# Side-chain substitutions in a minibinder for a PqqD family protein

The target was a PqqD family protein from Clostridiaceae, and the starting design was a 65-residue minibinder.

Target sequence: MEVFSMVRNVYKRNILYRIRKLDNRNILFGPSHCLELNELALLIWNNLNGENNTEYLINLIQSQYEEIDKETIEKDILDFIEGLADKNIINACV

Starting binder: MSRRERLIEEFEKAFKQMLKENRSASASSSGGRLFNFYDWDMVRKFLPEKFSDEEFEELKAFFTF

This is the structural model for those sequences.
């Protein structure tokens, strides 16, 4: 999956993946994978609703975390989204 | 307590233990800053050996549906 194409893509959560809270941690459970999401990842997950492209999500997060290096946040978000899409935990909208 | 309820309780106990040991198999691989990745195979290893593959599939279905 190319980074350039990812920033324009709109992604939507796969309905087979659901958040459950275990021992004060947010766990995303699905047929093939389990993921523990930290606070930032959970915010991203909640915004993967089929309405926001990846560039919008990166800008939103960067605006809320201005004290953190923008290139680091962008890389982390892109890696996270690529990982989710690669595993079919989210899907590109057409 | 029904068999299903006992299986669920055992699963949650094992999963919480895995999280407390936390130094998860996936912590250093990718996206470690945002999430920890746990495959179902990893979760299977933390469950008691007495769990059958069929019981494990029941647990997966419960937590994913």
């Amino acid at each position: 999956m190319e980074v350039f194409s990812m920033v324009r893509n709109v992604y939507k959560r796969n309905i087979l993946y659901r958040i459950r809270k275990l021992d004060n941690r947010n766990i995303l459970f699905g047929p093939s994978h389990c993921l523990e999401l930290n606070e930032l990842a959970l915010l991203i997950w909640n915004n993967l609703n089929g309405e926001n492209n990846t560039e919008y999500l990166i800008n939103l997060i960067q605006s809320q975390y201005e004290e953190i290096d923008k290139e680091t946040i962008e890389k982390d978000i892109l890696d996270f989204i690529e990982g989710l899409a690669d595993k079919n935990i989210i899907n590109a909208c057409v | 307590m029904s068999r299903r309820e006992r299986l669920i309780e055992e699963f949650e106990k094992a999963f919480k233990q895995m999280l407390k040991e936390n130094r998860s198999a996936s912590a250093s691989s990718s996206g470690g800053r945002l999430f920890n990745f746990y495959d179902w195979d990893m979760v299977r290893k933390f469950l008691p050996e007495k769990f059958s593959d069929e019981e494990f599939e029941e647990l997966k279905a419960f937590f994913t549906f």

Every structure here was modeled, and every verdict on binding is a prediction from the modeled interface, not a measurement.

The binder's strand, from F35 to D39, lay along target residues H33 to E36, pairing with their backbone. Just before it, binder R33 formed a salt bridge with target D76, and binder L34 rested on target F80. The first helix laid F11, E12 and F15 over a patch made of target L22, I27 and F29. Binder W40 and F63 also met target F29, while the binder's tail reached target R18 and R20.

Each variant was made from the best design so far, called the parent, and compared with it.

## 1. Position 37

Applied to the starting design, F to W at position 37 was predicted to be binding-neutral. The phenylalanine had touched target H33, L35 and K87. Tryptophan kept L35 and K87, left H33, and reached L84 and I89. The larger ring apparently fitted without offering a net gain, and the parent was kept.

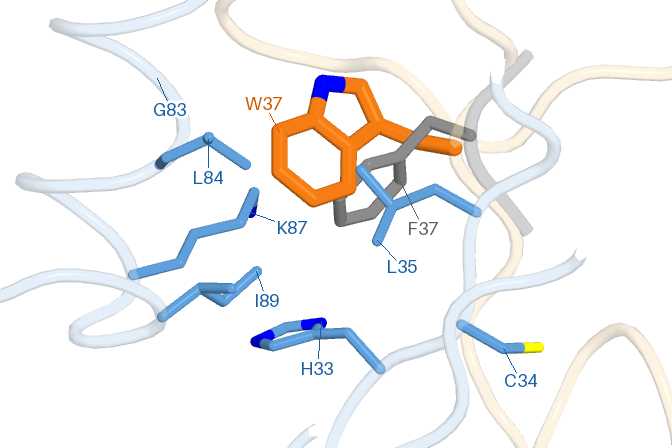
F to W at position 37 near target L35, L84, K87 and I89, with the old side chain gray, the new one orange and target residues blue. Each close-up shows one of several predicted models, with close polar atoms joined by dashes; only those that persist from model to model count as bonds in the text.

## 2. Position 16

With K to L at position 16 installed, the design was predicted to be a far superior binder. Lysine had lain against target D23, whereas leucine settled on target L22, plausibly burying more nonpolar surface. Elsewhere, binder F37 gained target G83, L84 and I89, while binder L19 loosened from target R25 and the backbone bonds to target N38 disappeared. This variant became the parent.

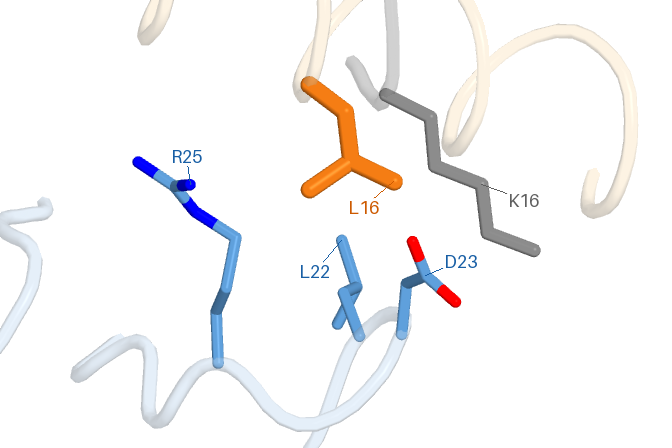
K to L at position 16, beside target L22, D23 and R25.

## 3. Positions 19, 33 and 60

Consider L to D at position 19, R to Y at 33 and K to L at 60, which together greatly worsened predicted binding. The variant had no reliable placement on the target. None of the original residues had made firm contact in the parent, so the contacts did not explain the loss. The parent stayed.

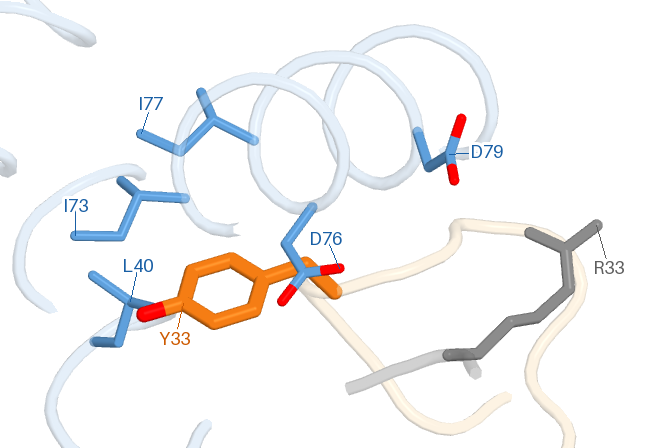
R to Y at position 33, with the variant laid onto the parent's pose near target L40, D76 and D79.

## 4. Position 15

Edited by F to Y at position 15, the binder was expected to hold the target far less strongly. The phenylalanine had nestled against target I27, F29 and C34, and with tyrosine no dependable pose emerged. A hydroxyl is costly to bury without a hydrogen-bond partner, which may explain why this nonpolar site disfavored it. Phenylalanine was retained.

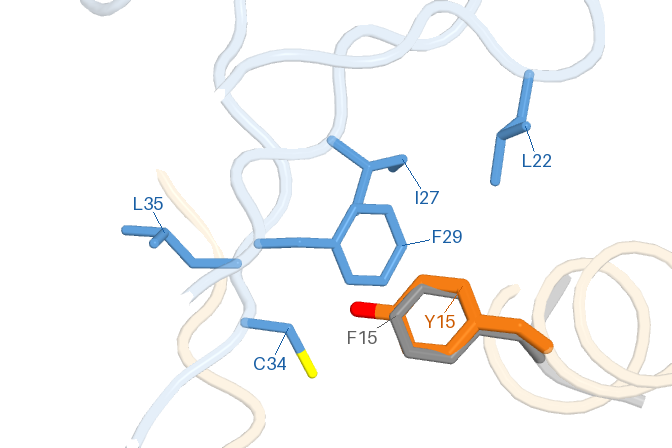
F to Y at position 15, among target I27, F29 and C34.

## 5. Positions 19, 35, 37 and 62

Applied together, L to K at position 19, F to E at 35, F to Y at 37 and F to W at 62 strongly disfavored predicted binding. The pose became uncertain. In the parent, binder F35 had leaned on target F80, F37 on the surface around target L35 and L84, and F62 on target R20. A carboxylate facing F80 was a plausible liability, although no substitution was isolated. The set was dropped.

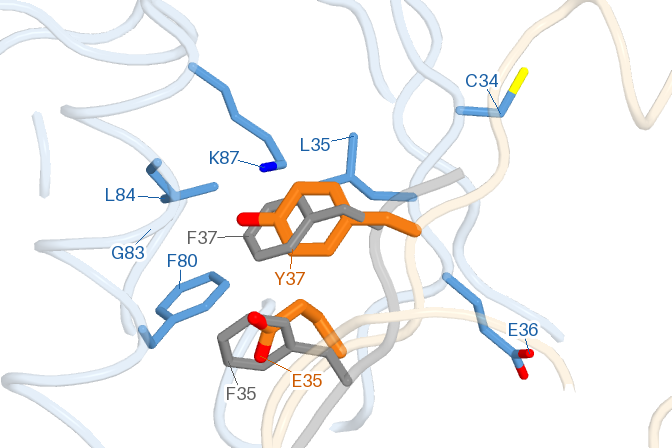
F to Y at position 37 and F to E at 35, near target L35, F80, L84 and K87.

## 6. Positions 15, 35 and 63

With F to M at position 15, F to L at 35 and F to L at 63, the modeled result was a far inferior binder. It could not be placed with confidence. The lost rings had covered target I27, F29 and C34 from position 15, F80 from 35, and R20 and F29 from 63. All the replacements were hydrophobic, suggesting that shape mattered as well. The parent was unchanged.

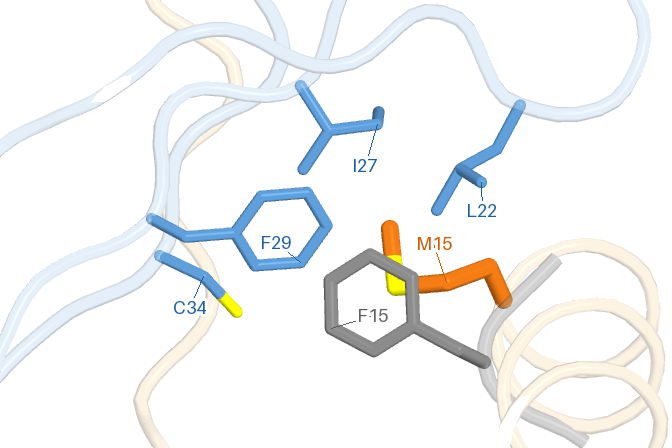
F to M at position 15, facing target I27, F29 and C34.

## 7. Positions 11, 12, 15 and 37

Consider next F to L at position 11, E to D at 12, F to L at 15 and F to W at 37, which sharply worsened predicted binding. No trustworthy pose was found. Tryptophan at 37 had been tolerated in the starting design. Shrinking the helix residues that covered target L22, I27 and F29 all at once was perhaps the problem, but this remained untested. None was carried forward.

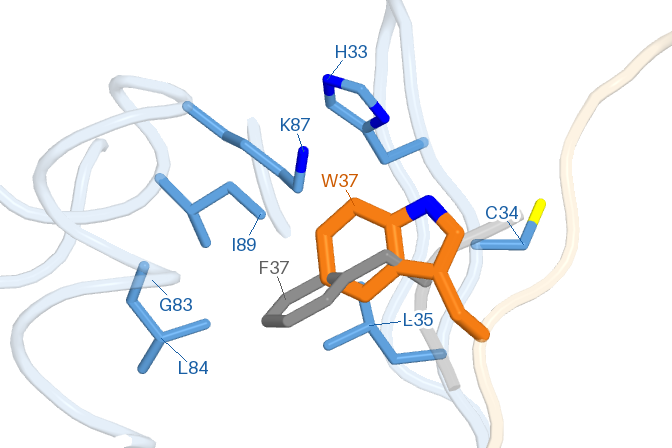
F to W at position 37, near target L35, L84, K87 and I89.

## 8. Position 63

Given only F to L at position 63, the binder was predicted to bind far less strongly. Leucine still touched target R20 and F29, but binder F62 slipped off R20 and binder W40 lost a backbone bond to target S32. New backbone bonds to target E36 and N38 did not compensate. A flat aromatic face probably suited the arginine and phenylalanine better than a branched side chain did, and F63 stayed.

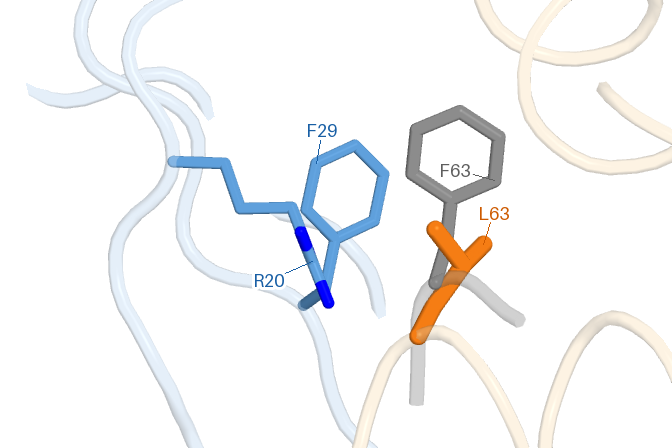
F to L at position 63, against target R20 and F29.

## 9. Positions 36, 62 and 65

Applied to the parent, N to L at position 36, F to H at 62 and F to Q at 65 favored predicted binding. Leucine, like asparagine, only grazed target C34 and L35. Histidine kept the backbone bond to target R20 but no longer packed against it. Glutamine's backbone bonded to target R20 as well as R18, while binder F11 left target F29.

A more polar tail may have suited these arginines, though the credit belonged to the whole set. It became the new parent.

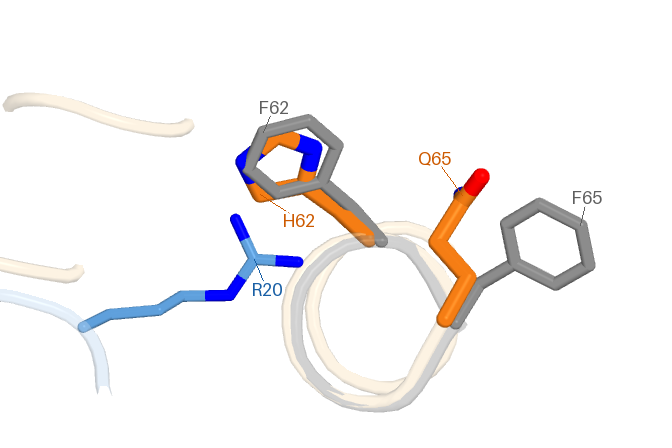
F to Q at position 65 and F to H at 62, beside target R20.

## 10. Position 35

With F to Y at position 35 installed, the design was predicted to be an inferior binder. Tyrosine kept target F80 and added target L35, and backbone bonds formed to target E36 and N38. However, binder F37 withdrew from target G83, L84 and I89. In this background, gains at one end of the strand seemed to cost packing farther along, so the parent stood.

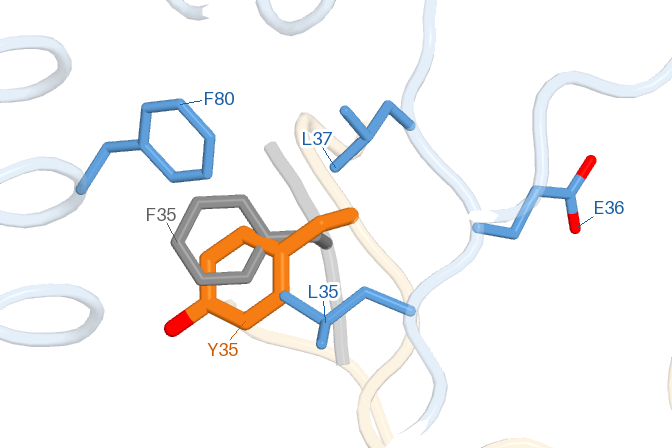
F to Y at position 35, near target L35, L37 and F80.

## 11. Positions 31, 35, 37 and 38

Consider G to S at position 31, F to Y at 35, F to I at 37 and Y to F at 38, which together improved predicted binding. Tyrosine now touched target L35 and L37 alongside F80. Isoleucine rested on target H33, L35 and K87, giving up G83, L84 and I89. F38 preserved the backbone pairing with target C34, and S31 had no lasting contact. Binder R33 regained its salt bridge to target D76, and backbone bonds to target N38 returned.

Tyrosine at 35 had scored against the design when alone, so its value apparently depended on its companions, perhaps the smaller residue at 37. All four were carried forward in the new parent.

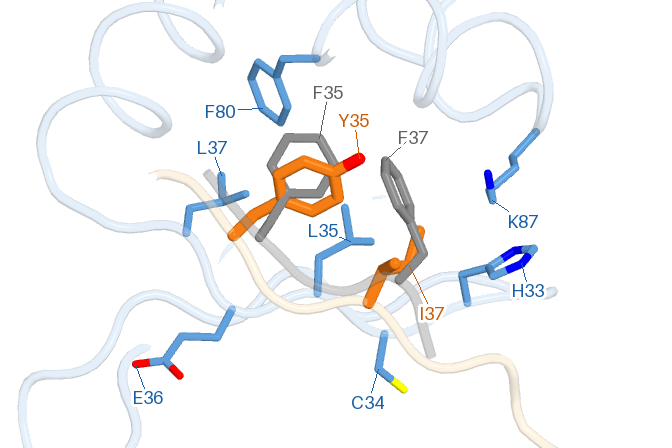
F to I at position 37 and F to Y at 35, along target H33, L35, L37, F80 and K87.

## 12. Positions 15, 19 and 33

Edited by F to L at position 15, L to I at 19 and R to G at 33, the binder was expected to bind about as strongly. Leucine maintained the contacts with target I27, F29 and C34. Isoleucine added target R25 and I27 to the contact with E36. Glycine lost the salt bridge to target D76 but kept the backbone bond to N38. Neither the ring nor the salt bridge seemed indispensable in this combination, and the parent remained.

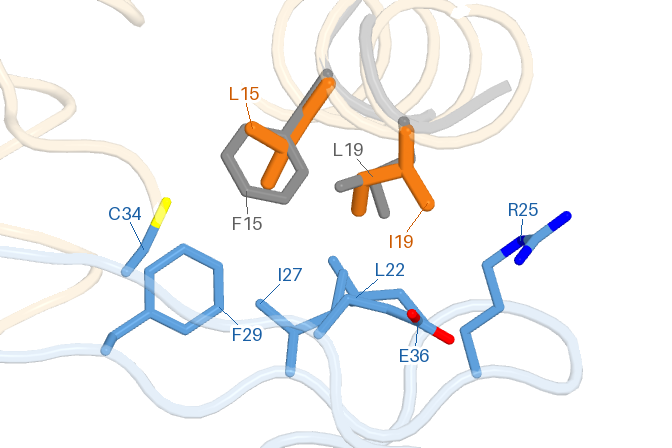
F to L at position 15 and L to I at 19, near target R25, I27, F29 and E36.

## 13. Position 38

Applied alone, F to M at position 38 disfavored predicted binding. Both residues paired with target C34 through the backbone. Yet binder Y35 lost target L35, and binder R33 lost its bond to target N38. The ring may have steadied the strand indirectly in a way that flexible methionine could not. F38 was kept.

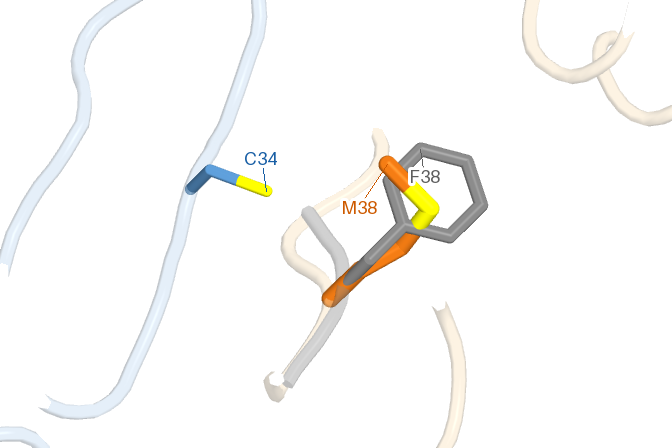
F to M at position 38, next to target C34.

## 14. Position 39

With D to T at position 39, the modeled result was an equivalent binder. Aspartate had lain against target H33, while threonine only brushed S32 and H33. That contact at the strand's end apparently contributed little, and the parent was retained.

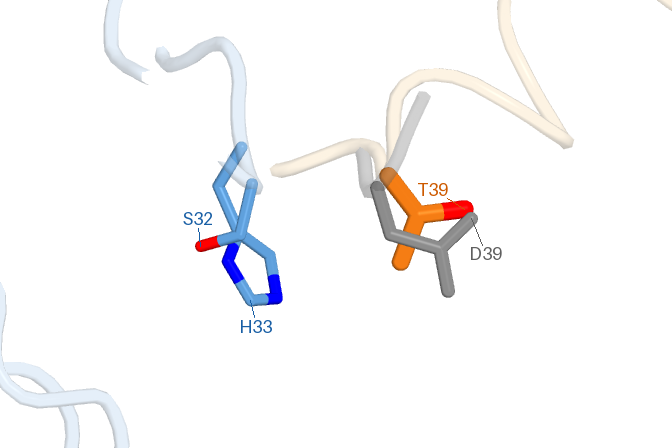
D to T at position 39, near target S32 and H33.

## 15. Positions 19, 35 and 63

Consider L to A at position 19, Y to F at 35 and F to D at 63, which markedly worsened predicted binding. The binder's placement became unreliable. The original residues had met target E36 from position 19, L35, L37 and F80 from 35, and R20 and F29 from 63. Aspartate might seem a match for R20, but losing the ring at 63 had already been costly alone, making it a likely contributor. The variant was set aside.

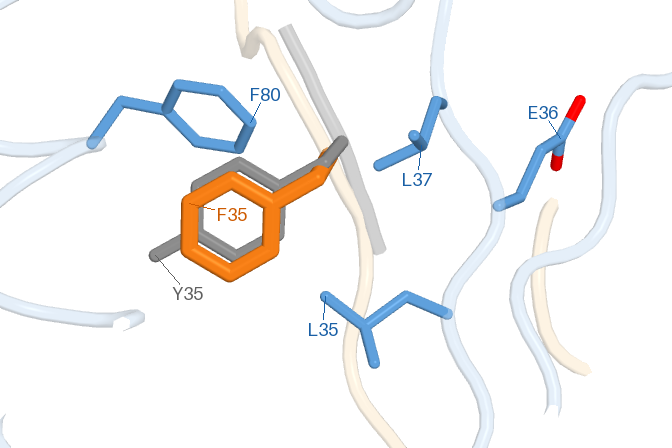
Y to F at position 35, facing target L35, L37 and F80.

## 16. Position 12

Edited by E to R at position 12, the binder was predicted to bind about as well. Arginine kept the contact with target L22 and added a salt bridge to target D23. Binder S30 also bonded to target D79, and binder T64 reached target F29. Salt bridges often repay little more than the cost of displacing water, which may explain the tie. The parent stayed.

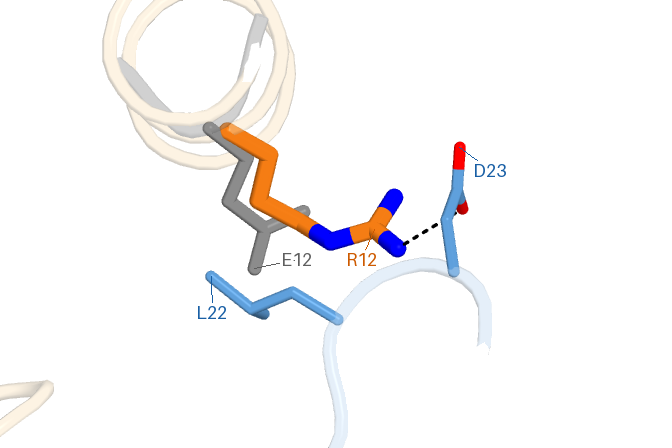
E to R at position 12, beside target L22 and D23.

## 17. Positions 35, 38 and 63

Applied jointly, Y to T at position 35, F to R at 38 and F to L at 63 strongly disfavored predicted binding. Threonine held target F80 but not L35 or L37. Arginine kept the pairing with target C34, although strand bonds to target E36 and N38 were lost. Leucine touched target F29 but met R20 only through a backbone bond. Reduced packing and weaker strand pairing could both have contributed, and the set was not adopted.

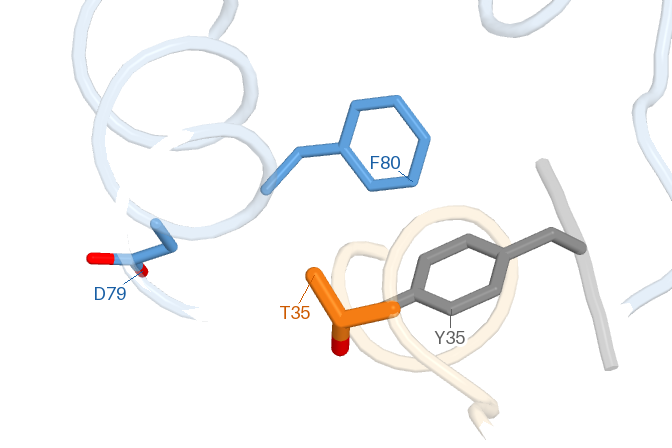
Y to T at position 35, with the parent laid onto the new pose near target D79 and F80.

## 18. Positions 12, 16 and 19

With E to D at position 12, L to V at 16 and L to E at 19, the prediction was a far inferior binder. Aspartate still touched target L22, but valine left L22 and D23 and merely skimmed target R25. Glutamate brought a negative charge close to target E36. Binder F15 also moved off target F29 and C34, while F11 reached L22 and F29. Repulsion and lost nonpolar contact were plausible causes. The parent was kept.

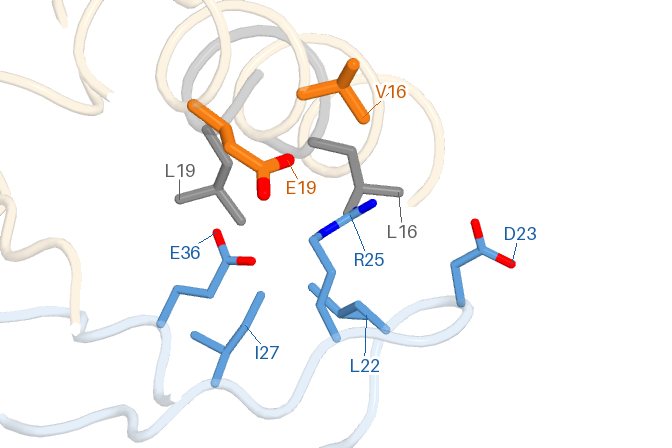
L to E at position 19 and L to V at 16, near target L22, D23, R25 and E36.

## 19. Positions 15, 23 and 63

Consider F to Y at position 15, R to S at 23 and F to L at 63, which greatly worsened predicted binding. Tyrosine left target F29 and C34 for R25 and a hydrogen bond with E36, while binder L16 lost target L22 and D23. Serine gave up arginine's salt bridge to target E36, along with its like-charge approach to R25. Leucine at 63 touched target F29 but no longer packed against R20. The substitutions at 15 and 63 had each been damaging alone, so serine's role was unclear. The parent stood.

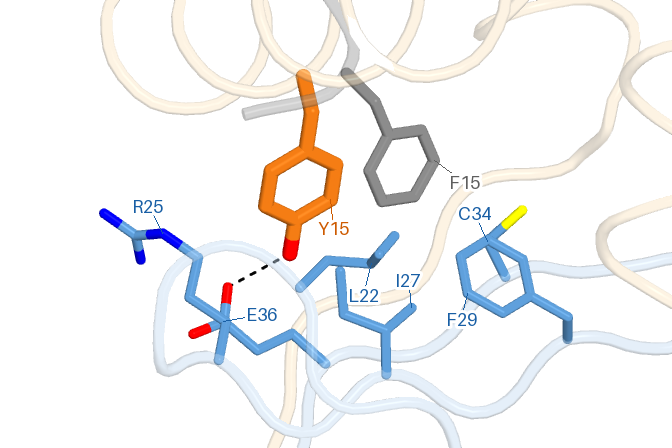
F to Y at position 15, among target R25, I27, F29, C34 and E36.

## The resulting design

Variant 11 was the best overall, with a confidently modeled interface and far better predicted binding than the start. It combined the substitution from variant 2, the three from variant 9 and its own four.

Final binder: MSRRERLIEEFEKAFLQMLKENRSASASSSSGRLYLIFDWDMVRKFLPEKFSDEEFEELKAHFTQ

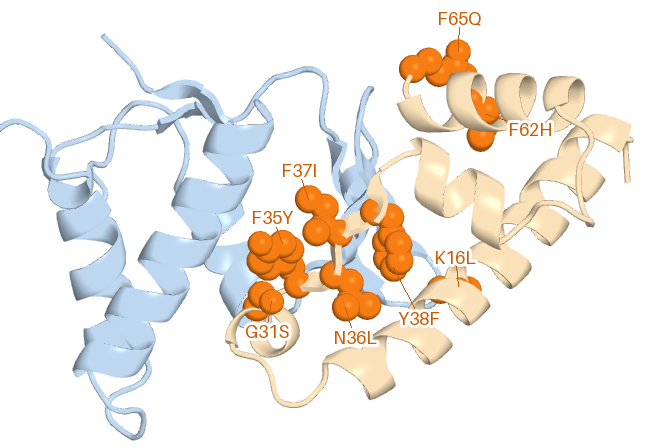
The final complex, with the target pale blue, the binder pale orange and side chains that differ from the start as orange spheres.

## What the target wants from a binder

The predictions favored nonpolar cover over target L22, I27 and F29. Leucine at binder position 16 gave the clearest single gain. Position 15 suited phenylalanine, or leucine in one combination, and position 63 favored phenylalanine against target R20 and F29. Binder W40 also covered F29 but was never varied.

They also favored a strand paired with target C34 and E36, preceded by backbone bonds to N38. Its side chains worked as a set: an aromatic at binder position 35 against target F80, a hydrophobic residue at 37 against target L35, and phenylalanine over methionine at 38. Tyrosine at 35 was favored only alongside other substitutions. Polar residues at 62 and 65 were compatible with the target's arginines, while an added salt bridge at position 12 brought no evident gain.

The predictions argued against tyrosine at binder position 15 and against losing the ring at 63. Charged residues at 19 and non-aromatic residues at 35 also look best avoided, although these appeared only in combination with other changes.